Substitutions in a minibinder against Leptospira shikimate kinase

A loop proline, approached by several side chains from the binder's first helix, was the most distinctive residue of the site on shikimate kinase from Leptospira biflexa serovar Patoc. All structures and effects described here were computed, and none was measured by experiment.

Target sequence: MMNIILIGARGAGKSKVSRSLSKQSEIPVVSTDSVAVYETGGIPIPKFVENNGWKAFRELEYSILQKLQNANGIILDCGGGILFDLDESGNEVLSERKLDLLRKIGRIVYLERGIEELVEKVKGDKTRPDLSKITTYRSILEKRLPVYQEAAHFKLNLTKLSKEEAAEKILDWIGIKSKSI

Starting minibinder, 94 residues: MDIFFERLLNFLKEGARQNPDDASVIILFFKVVRASIKHYLEGVDIDEVEALVNRGIEKARRGEVTEESIEEFMKEMREIYERLAKEYEEMKRQ

In silico complex, binder last:
């Protein structure tokens, strides 16, 4: 049974699409960020990062993927930074180790929105880590979006799609019949 | 019946079977079960799920997870989940 992996920027709508995808397919969702919170004993990600740094969080992400590498029959809803590691200077770089694991785990779907749309959605959401403290969020997105596109097996732009329509298109691409109409 | 839930339990069962000597992997699979139920039954109090999952995690830490103990966990979780799924459906109608 194949795994479905959702990647994309924070604010793209991955969690709403993953819920609709799960309801239509009856496949369980695993959120890497939710599992990470559980791995820390319930510490919210912003607090974990404040205490331990982003490099430690990237290692936690890697350990989660390692433990999931033989899993089957899940939808993996990945955090926005899943494809990235930090170099010795603290700069984001492609994580070959996490990308390699994701490609072994399943098929990667990039849920795309344009940069201006993403910036606007993130400004209205106060519940996530504030990556803009390090760099402007736009600059982060400019570096990240091409990487998402290169990593993915399938790209789906969400701008004109409902979450239900997006889920249907993913299932059609994968070849899994939708249960909910 | 609830195919999502049965698939989630099978995910745990197969994960434990494929990784019998790796407590950290088995523990993560228990955490996935908890996280998936919380996500699927949004708004429902899942304290009973968390309590049962925590007992499974403690067994895994002690190296005490077996195929039989996973089946017992699955049986108990089905009873809990059936009640919570009914609560979820009632909340949606209101």
């Amino acid at each position: 049974m194949m795994n479905i992996i959702l990647i994309g920027a924070r604010g793209a709508g991955k969690s709403k699409v993953s819920r609709s995808l799960s309801k239509q397919s009856e496949i369980p969702v695993v959120s890497t960020d939710s599992v990470a919170v559980y791995e820390t004993g319930g510490i919210p990600i912003p607090k974990f990062v404040e205490n331990n740094g982003w490099k430690a969080f990237r290692e936690l992400e890697y350990s989660i993927l390692q433990k999931l590498q033989n899993a089957n029959g899940i939808i993996l809803d990945c955090g926005g930074g899943i494809l990235f590691d930090l170099d010795e200077s603290g700069n984001e770089v492609l994580s070959e180790r996490k990308l390699d694991l994701l490609r072994k785990i399943g098929r990667i779907v990039y849920l795309e929105r344009g940069i201006e749309e993403l910036v606007e959605k993130v400004k209205g959401d106060k519940t996530r880590p504030d990556l803009s403290k390090i760099t402007t969020y736009r600059s982060i997105l400019e570096k990240r979006l091409p990487v998402y596109q290169e990593a993915a097996h399938f790209k789906l732009n969400l701008t004109k799609l409902s979450k239900e329509e997006a889920a249907e298109k993913i299932l059609d691409w994968i070849g899994i019949k939708s249960k909910s109409i | 019946m609830d195919i999502f839930f049965e698939r989630l339990l099978n995910f745990l069962k197969e994960g434990a079977r494929q990784n019998p000597d790796d407590a950290s992997v088995i523990i993560l699979f228990f955490k996935v079960v908890r996280a998936s139920i919380k996500h699927y039954l949004e708004g429902v109090d899942i304290d009973e799920v968390e309590a049962l999952v925590n007992r499974g995690i403690e067994k895994a830490r002690r190296g005490e997870v077996t195929e039989e103990s996973i089946e017992e966990f699955m049986k108990e979780m089905r009873e809990i989940y059936e009640r919570l799924a009914k609560e979820y459906e009632e909340m949606k109608r209101q």

In the starting model, binder helix 1 lay against that proline, target P28, and also reached target E26, A71 and I74. Helix 2 crossed the target strand containing V29 and V30 and met the helices bearing R19, K23, Y38, E39, K67 and L68. Each variant introduced one substitution into the best design so far and was compared with it.

(1) M1S replaced the binder's first residue, a loop methionine with no stable target contact, with serine. Its predicted effect on binding was a probable improvement, and the substitution was carried forward. The serine made no stable contact either, so the interface contacts did not explain the gain.

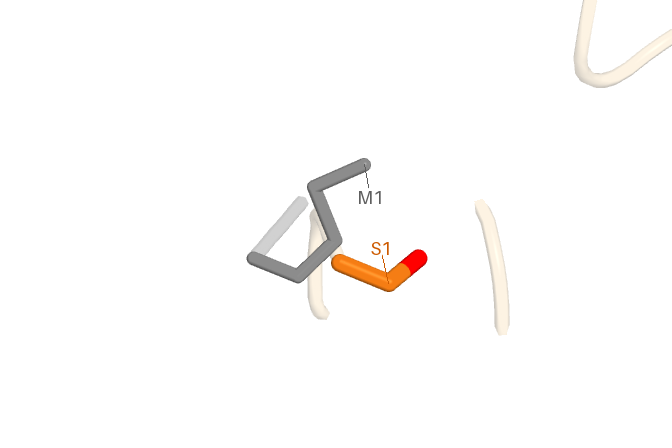
Close-up of M1S, with the old side chain gray and the new one orange; target residues, blue in other close-ups, are too distant to be drawn. The close-ups each come from a single predicted structure, whose polar contacts are dashed; the discussion ignores those that don't recur across predictions.

(2) F29G removed a helix 2 phenyl ring that only grazed target K67, L68 and A71. When binding was modelled, the result was a loss relative to the best design so far. Glycine made no lasting target contact, and the neighbouring binder L28 lost its contact with target E39. The ring may have supported nearby packing, and the flexibility of glycine may also have weakened the helix.

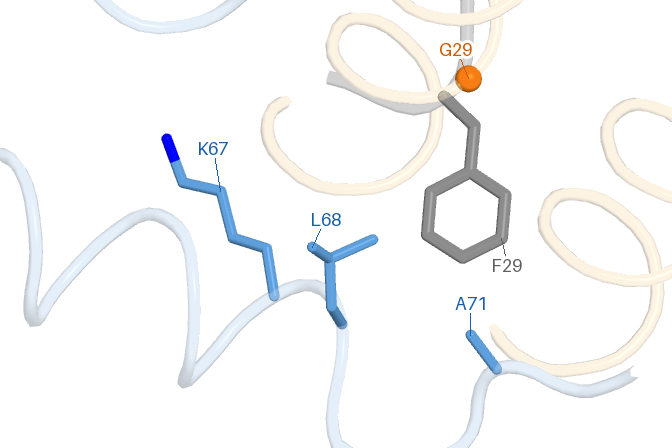
Binder substitution F29G, shown with target K67, L68 and A71.

(3) R7L replaced a helix 1 arginine that lay against target M1 and P28 and hydrogen-bonded to the backbone of target S25 and E26. In this binder, the substitution sharply reduced predicted binding. Leucine retained only the contact with target M1. Its shorter side chain cannot donate hydrogen bonds, so the binder probably lost an anchor to the target backbone.

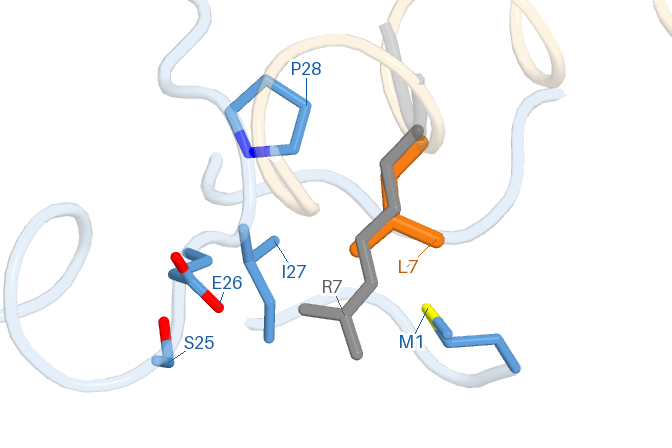
Binder substitution R7L, shown with target M1, S25, E26, I27 and P28.

(4) I3E placed a glutamate in helix 1, where isoleucine had rested against target E26. With I3E, the binder was predicted to hold the target about as firmly, and isoleucine was retained. The glutamate still touched target E26, although binder R7 lost its hydrogen bond to that residue's backbone. Position 3 may have been exposed enough for the like charges to avoid each other.

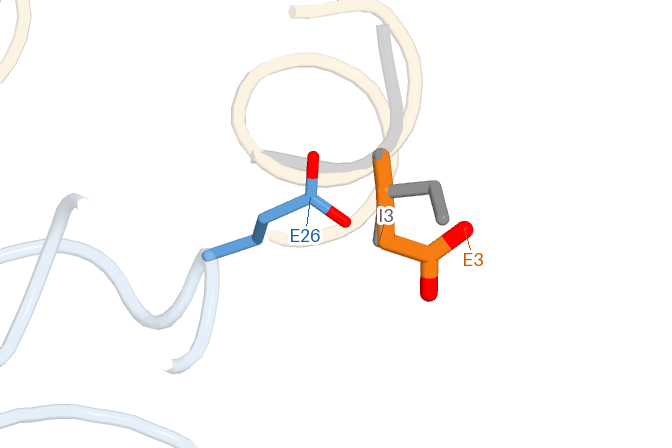
Binder substitution I3E beside target E26.

(5) F11L exchanged a helix 1 phenylalanine, in contact with target A71 and I74, for the smaller leucine. Computed binding after the substitution was greatly improved, and F11L was carried forward. Leucine contacted target P28 and I74. Elsewhere, binder F29 settled against target L68 and A71, and binder H39 gained a hydrogen bond to the backbone of target R19. These wider gains suggested that the bulky ring had kept helix 2 from seating fully.

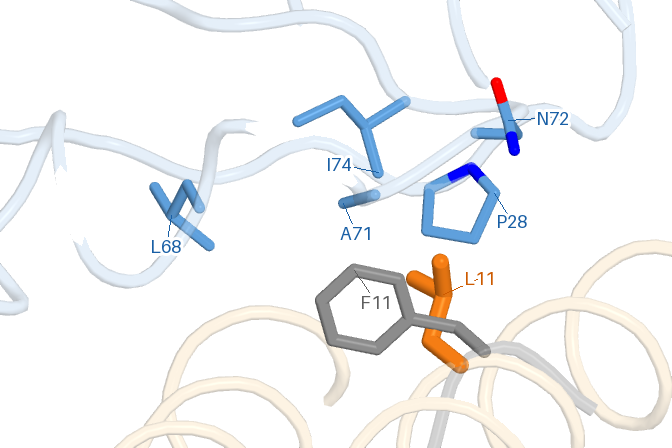
Binder substitution F11L, shown with target P28, L68, A71, N72 and I74.

(6) E50D shortened an acidic side chain in helix 3 that had marginal contact with target Y38. It left the predicted hold on the target about as it was and was not adopted. Aspartate had no persistent target contact, while binder K31 gained packing against target E39. The original contact was probably too slight for its loss to matter in this design.

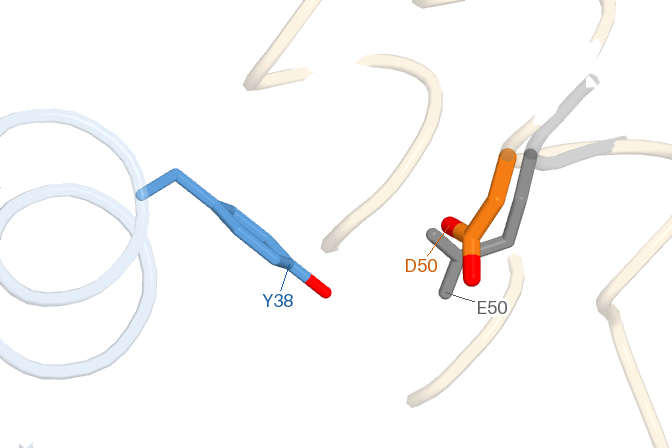
Binder substitution E50D, shown with target Y38.

(7) E42Y replaced a binder loop glutamate that lay along target R19 and formed a salt bridge with it. The prediction was a probable wash, and glutamate stayed. Tyrosine kept the contact with R19 without the salt bridge. An aromatic ring can lie favorably against arginine, which may have offset the lost charge pair.

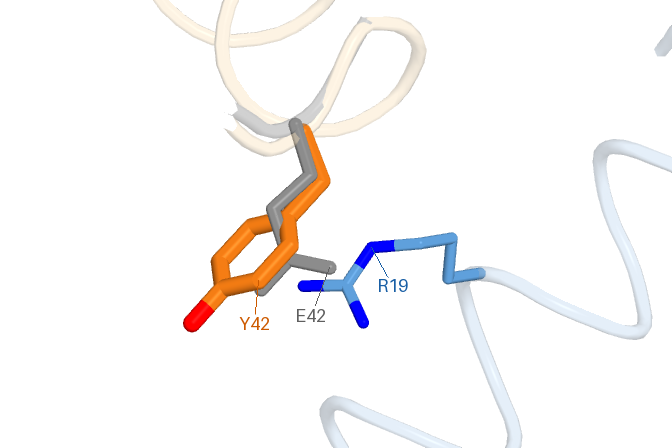
Binder substitution E42Y beside target R19.

(8) L8K introduced lysine at a helix 1 position where leucine touched target P28. Binding was again modelled, and the result was a large loss relative to the best design so far. The variant could not be placed reliably on the target, so no new contacts could be assigned. The likely cause was the cost of burying a charge against the nonpolar proline ring.

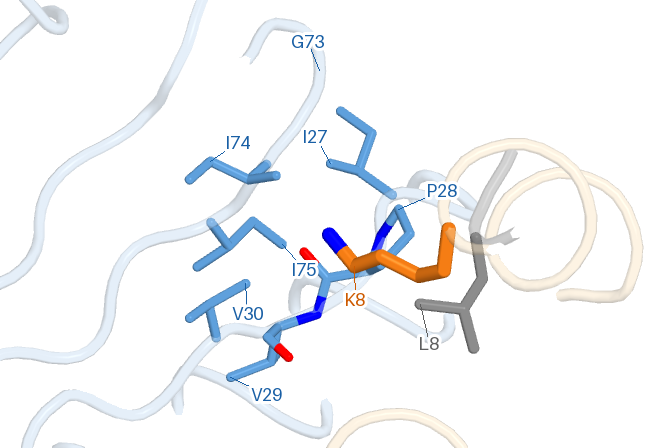
The L8K variant laid onto the earlier design's pose, with target I27, P28, V29, V30, G73, I74 and I75.

(9) F4W enlarged a helix 1 aromatic residue that rested on target E26 and P28. In this binder, the larger ring reduced predicted binding. Tryptophan kept those contacts, and binder K31 gained packing against target E39. However, binder L11 lost contact with target P28, and binder Y40 lost its contact with target S22 and its backbone hydrogen bond to target K23. The indole probably crowded its neighbours out of position.

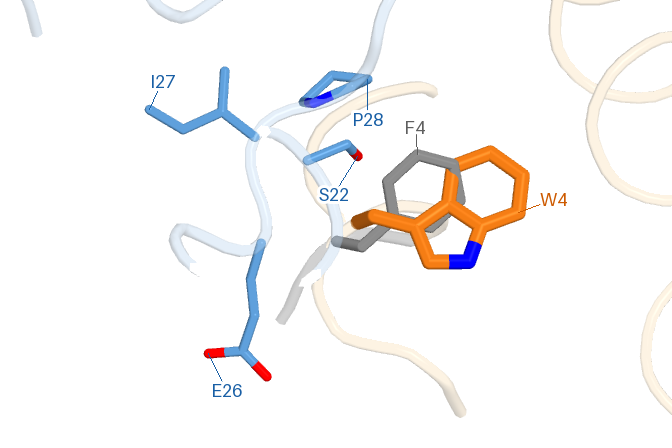
Binder substitution F4W, shown with target S22, E26, I27 and P28.

(10) L28R put arginine in place of a helix 2 leucine nestled among target V35, E39, K67 and L68. With L28R, the binder was expected to hold the target far less firmly. No dependable bound arrangement emerged. A long, charged side chain presumably fitted poorly in this largely nonpolar hollow, and target K67 may have repelled it despite the nearby E39.

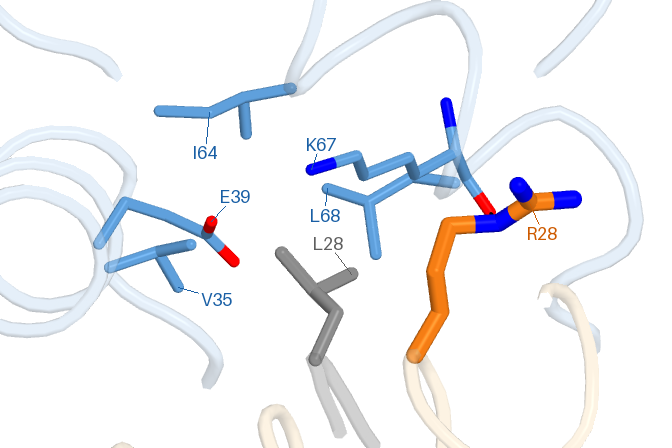
Binder substitution L28R, shown with target V35, E39, I64, K67 and L68.

(11) F4Y added a hydroxyl to the helix 1 ring that contacted target E26 and P28. Predicted binding after the substitution was essentially unchanged, and phenylalanine was retained. Tyrosine made the same contacts and altered none elsewhere. Together with F4W, this suggested that the position accommodated a six-membered ring, with or without a hydroxyl, more readily than the broader indole.

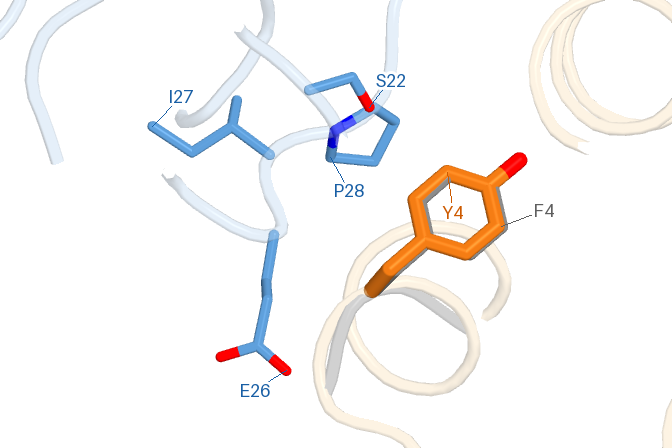
Binder substitution F4Y, shown with target S22, E26, I27 and P28.

(12) Y40R replaced a helix 2 tyrosine that lay against target S22 and K23 and hydrogen-bonded to K23 through its own backbone. It left the modelled hold on the target looser. Arginine formed a salt bridge with target E26 in place of those contacts, but binder D2 came close to the same negative charge. Binder H39 lost its hydrogen bond to the target R19 backbone, binder E42 its packing against R19, and binder Y88 its hydrogen bond to target K23. These costs apparently outweighed the new charge pair in this design.

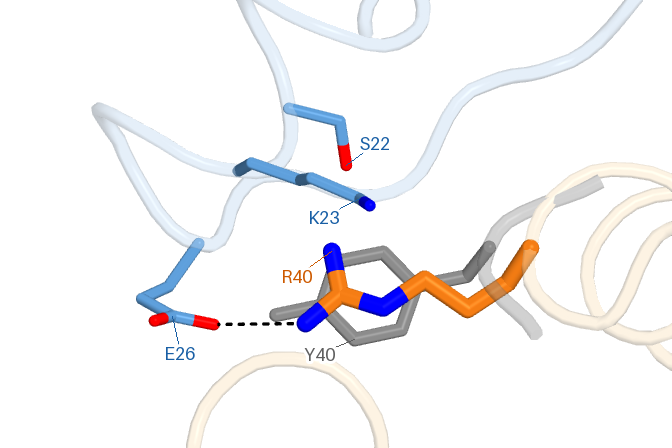
Binder substitution Y40R, shown with target S22, K23 and E26.

(13) K31N placed asparagine in helix 2, where lysine had touched target Y38 and formed a salt bridge with target E39. The computed effect was a probable improvement, and K31N was carried forward. Asparagine kept the Y38 contact and hydrogen-bonded to E39, while binder E50 gained both packing and a hydrogen bond with Y38. The shorter amide may have let helix 3 approach the target tyrosine while still giving E39 a polar partner.

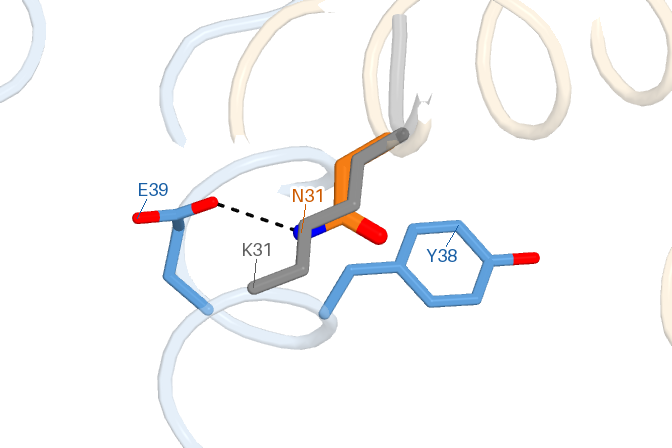
Binder substitution K31N beside target Y38 and E39.

(14) L11D substituted aspartate for the helix 1 leucine that contacted target P28 and I74. Modelling of this variant gave a loss in binding relative to the best design so far. Aspartate only brushed target N72, G73 and I74. A short carboxylate probably could not cover this nonpolar patch, which appeared to suit leucine better than either a charged residue or the larger phenylalanine.

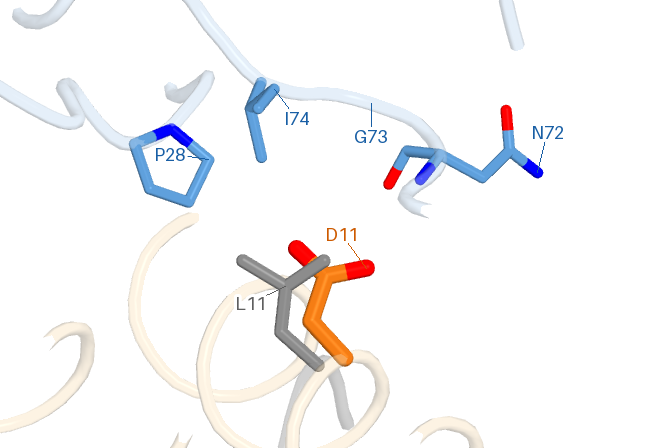
Binder substitution L11D, shown with target P28, N72, G73 and I74.

(15) Y40R was made again, now in the design carrying K31N, where the tyrosine still touched target S22 and K23 and its backbone hydrogen-bonded to K23. In this binder, the substitution did not appreciably alter predicted binding and was not adopted. Arginine again paired with target E26, with binder D2 close by. Binder H39 lost its packing against target S15 and its hydrogen bonds to target S18 and the R19 backbone. The added contacts around target Y38 may have cushioned these losses, but the contacts did not clearly explain the difference from variant 12.

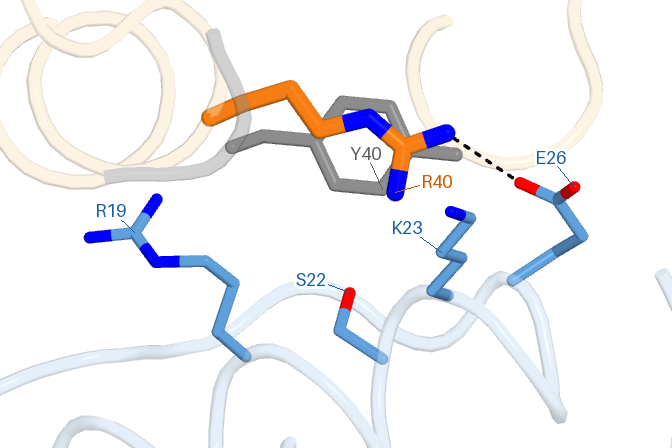
Binder substitution Y40R, shown with target R19, S22, K23 and E26.

(16) L8Q replaced the helix 1 leucine adjoining target P28 with a neutral, polar glutamine. With L8Q, the binder held the target less firmly in the prediction. Glutamine still reached P28, so contact alone was apparently insufficient. Partly burying an amide generally costs less than burying a charge, which would account for the loss being milder than with L8K.

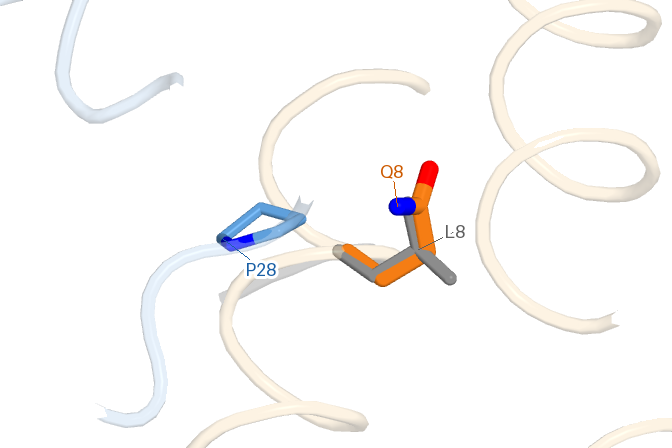
Binder substitution L8Q beside target P28.

(17) I3Q exchanged the helix 1 isoleucine that touched target E26 for glutamine. Binding after I3Q was computed to be about the same, and isoleucine stayed. The new residue kept the contact with E26 and added a hydrogen bond to it through its own backbone. As with I3E, the result suggested a tolerant edge position, where a bond in competition with water added little.

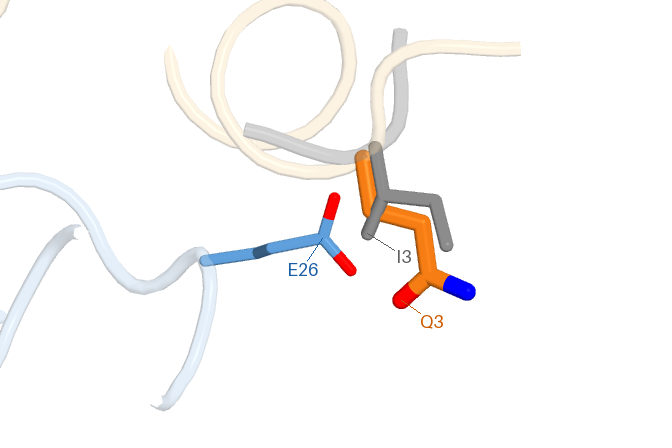
Binder substitution I3Q beside target E26.

The best design overall was variant 13, which carried M1S, F11L and K31N. Its predicted binding was far better than that of the starting design, and its interface was modelled with confidence.

Final sequence: SDIFFERLLNLLKEGARQNPDDASVIILFFNVVRASIKHYLEGVDIDEVEALVNRGIEKARRGEVTEESIEEFMKEMREIYERLAKEYEEMKRQ

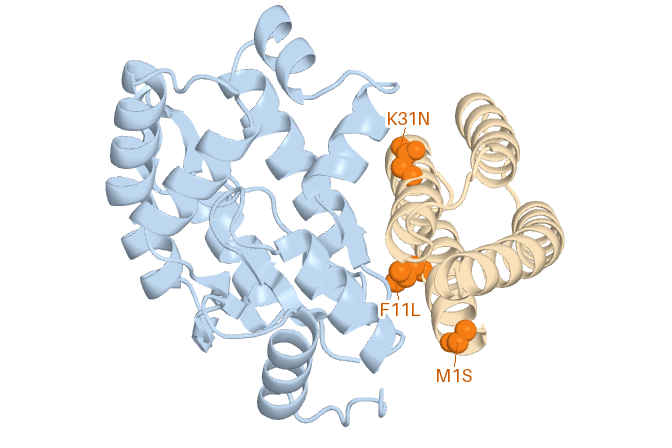
The whole final complex, with the target pale blue, the binder pale orange and the side chains that differ from the start as orange spheres.

Against this target, the predictions favored closely fitted nonpolar side chains around target P28 and I74. On binder helix 1, that meant leucine at positions 8 and 11 and phenylalanine or tyrosine at position 4, with arginine at position 7 to hydrogen-bond to the backbone of target S25 and E26. On helix 2, they favored leucine at position 28, among target E39, I64, K67 and L68, and phenylalanine at position 29, against target L68 and A71.

At the more polar margins, asparagine was preferred to lysine at binder position 31, facing target Y38 and E39. Tyrosine at position 40, against target S22 and K23, matched or outperformed arginine. Binder V32, S36 and H39 engaged the target strand, with H39 also bonding to the helix bearing target R19, but these positions were not varied. Binder positions 3, 42 and 50 tolerated the substitutions tried, although position 50 was tested only before it formed its hydrogen bond to target Y38. Serine was favored at binder position 1 without an evident role at the interface.

The changes to avoid, according to the predictions, were charged or polar side chains at binder position 8, a charge at 11 or 28, oversized rings at 4 or 11, glycine at 29 and loss of the hydrogen-bonding arginine at 7. Side chains that let their neighbours seat against the target generally fared better than those that merely added a polar contact of their own.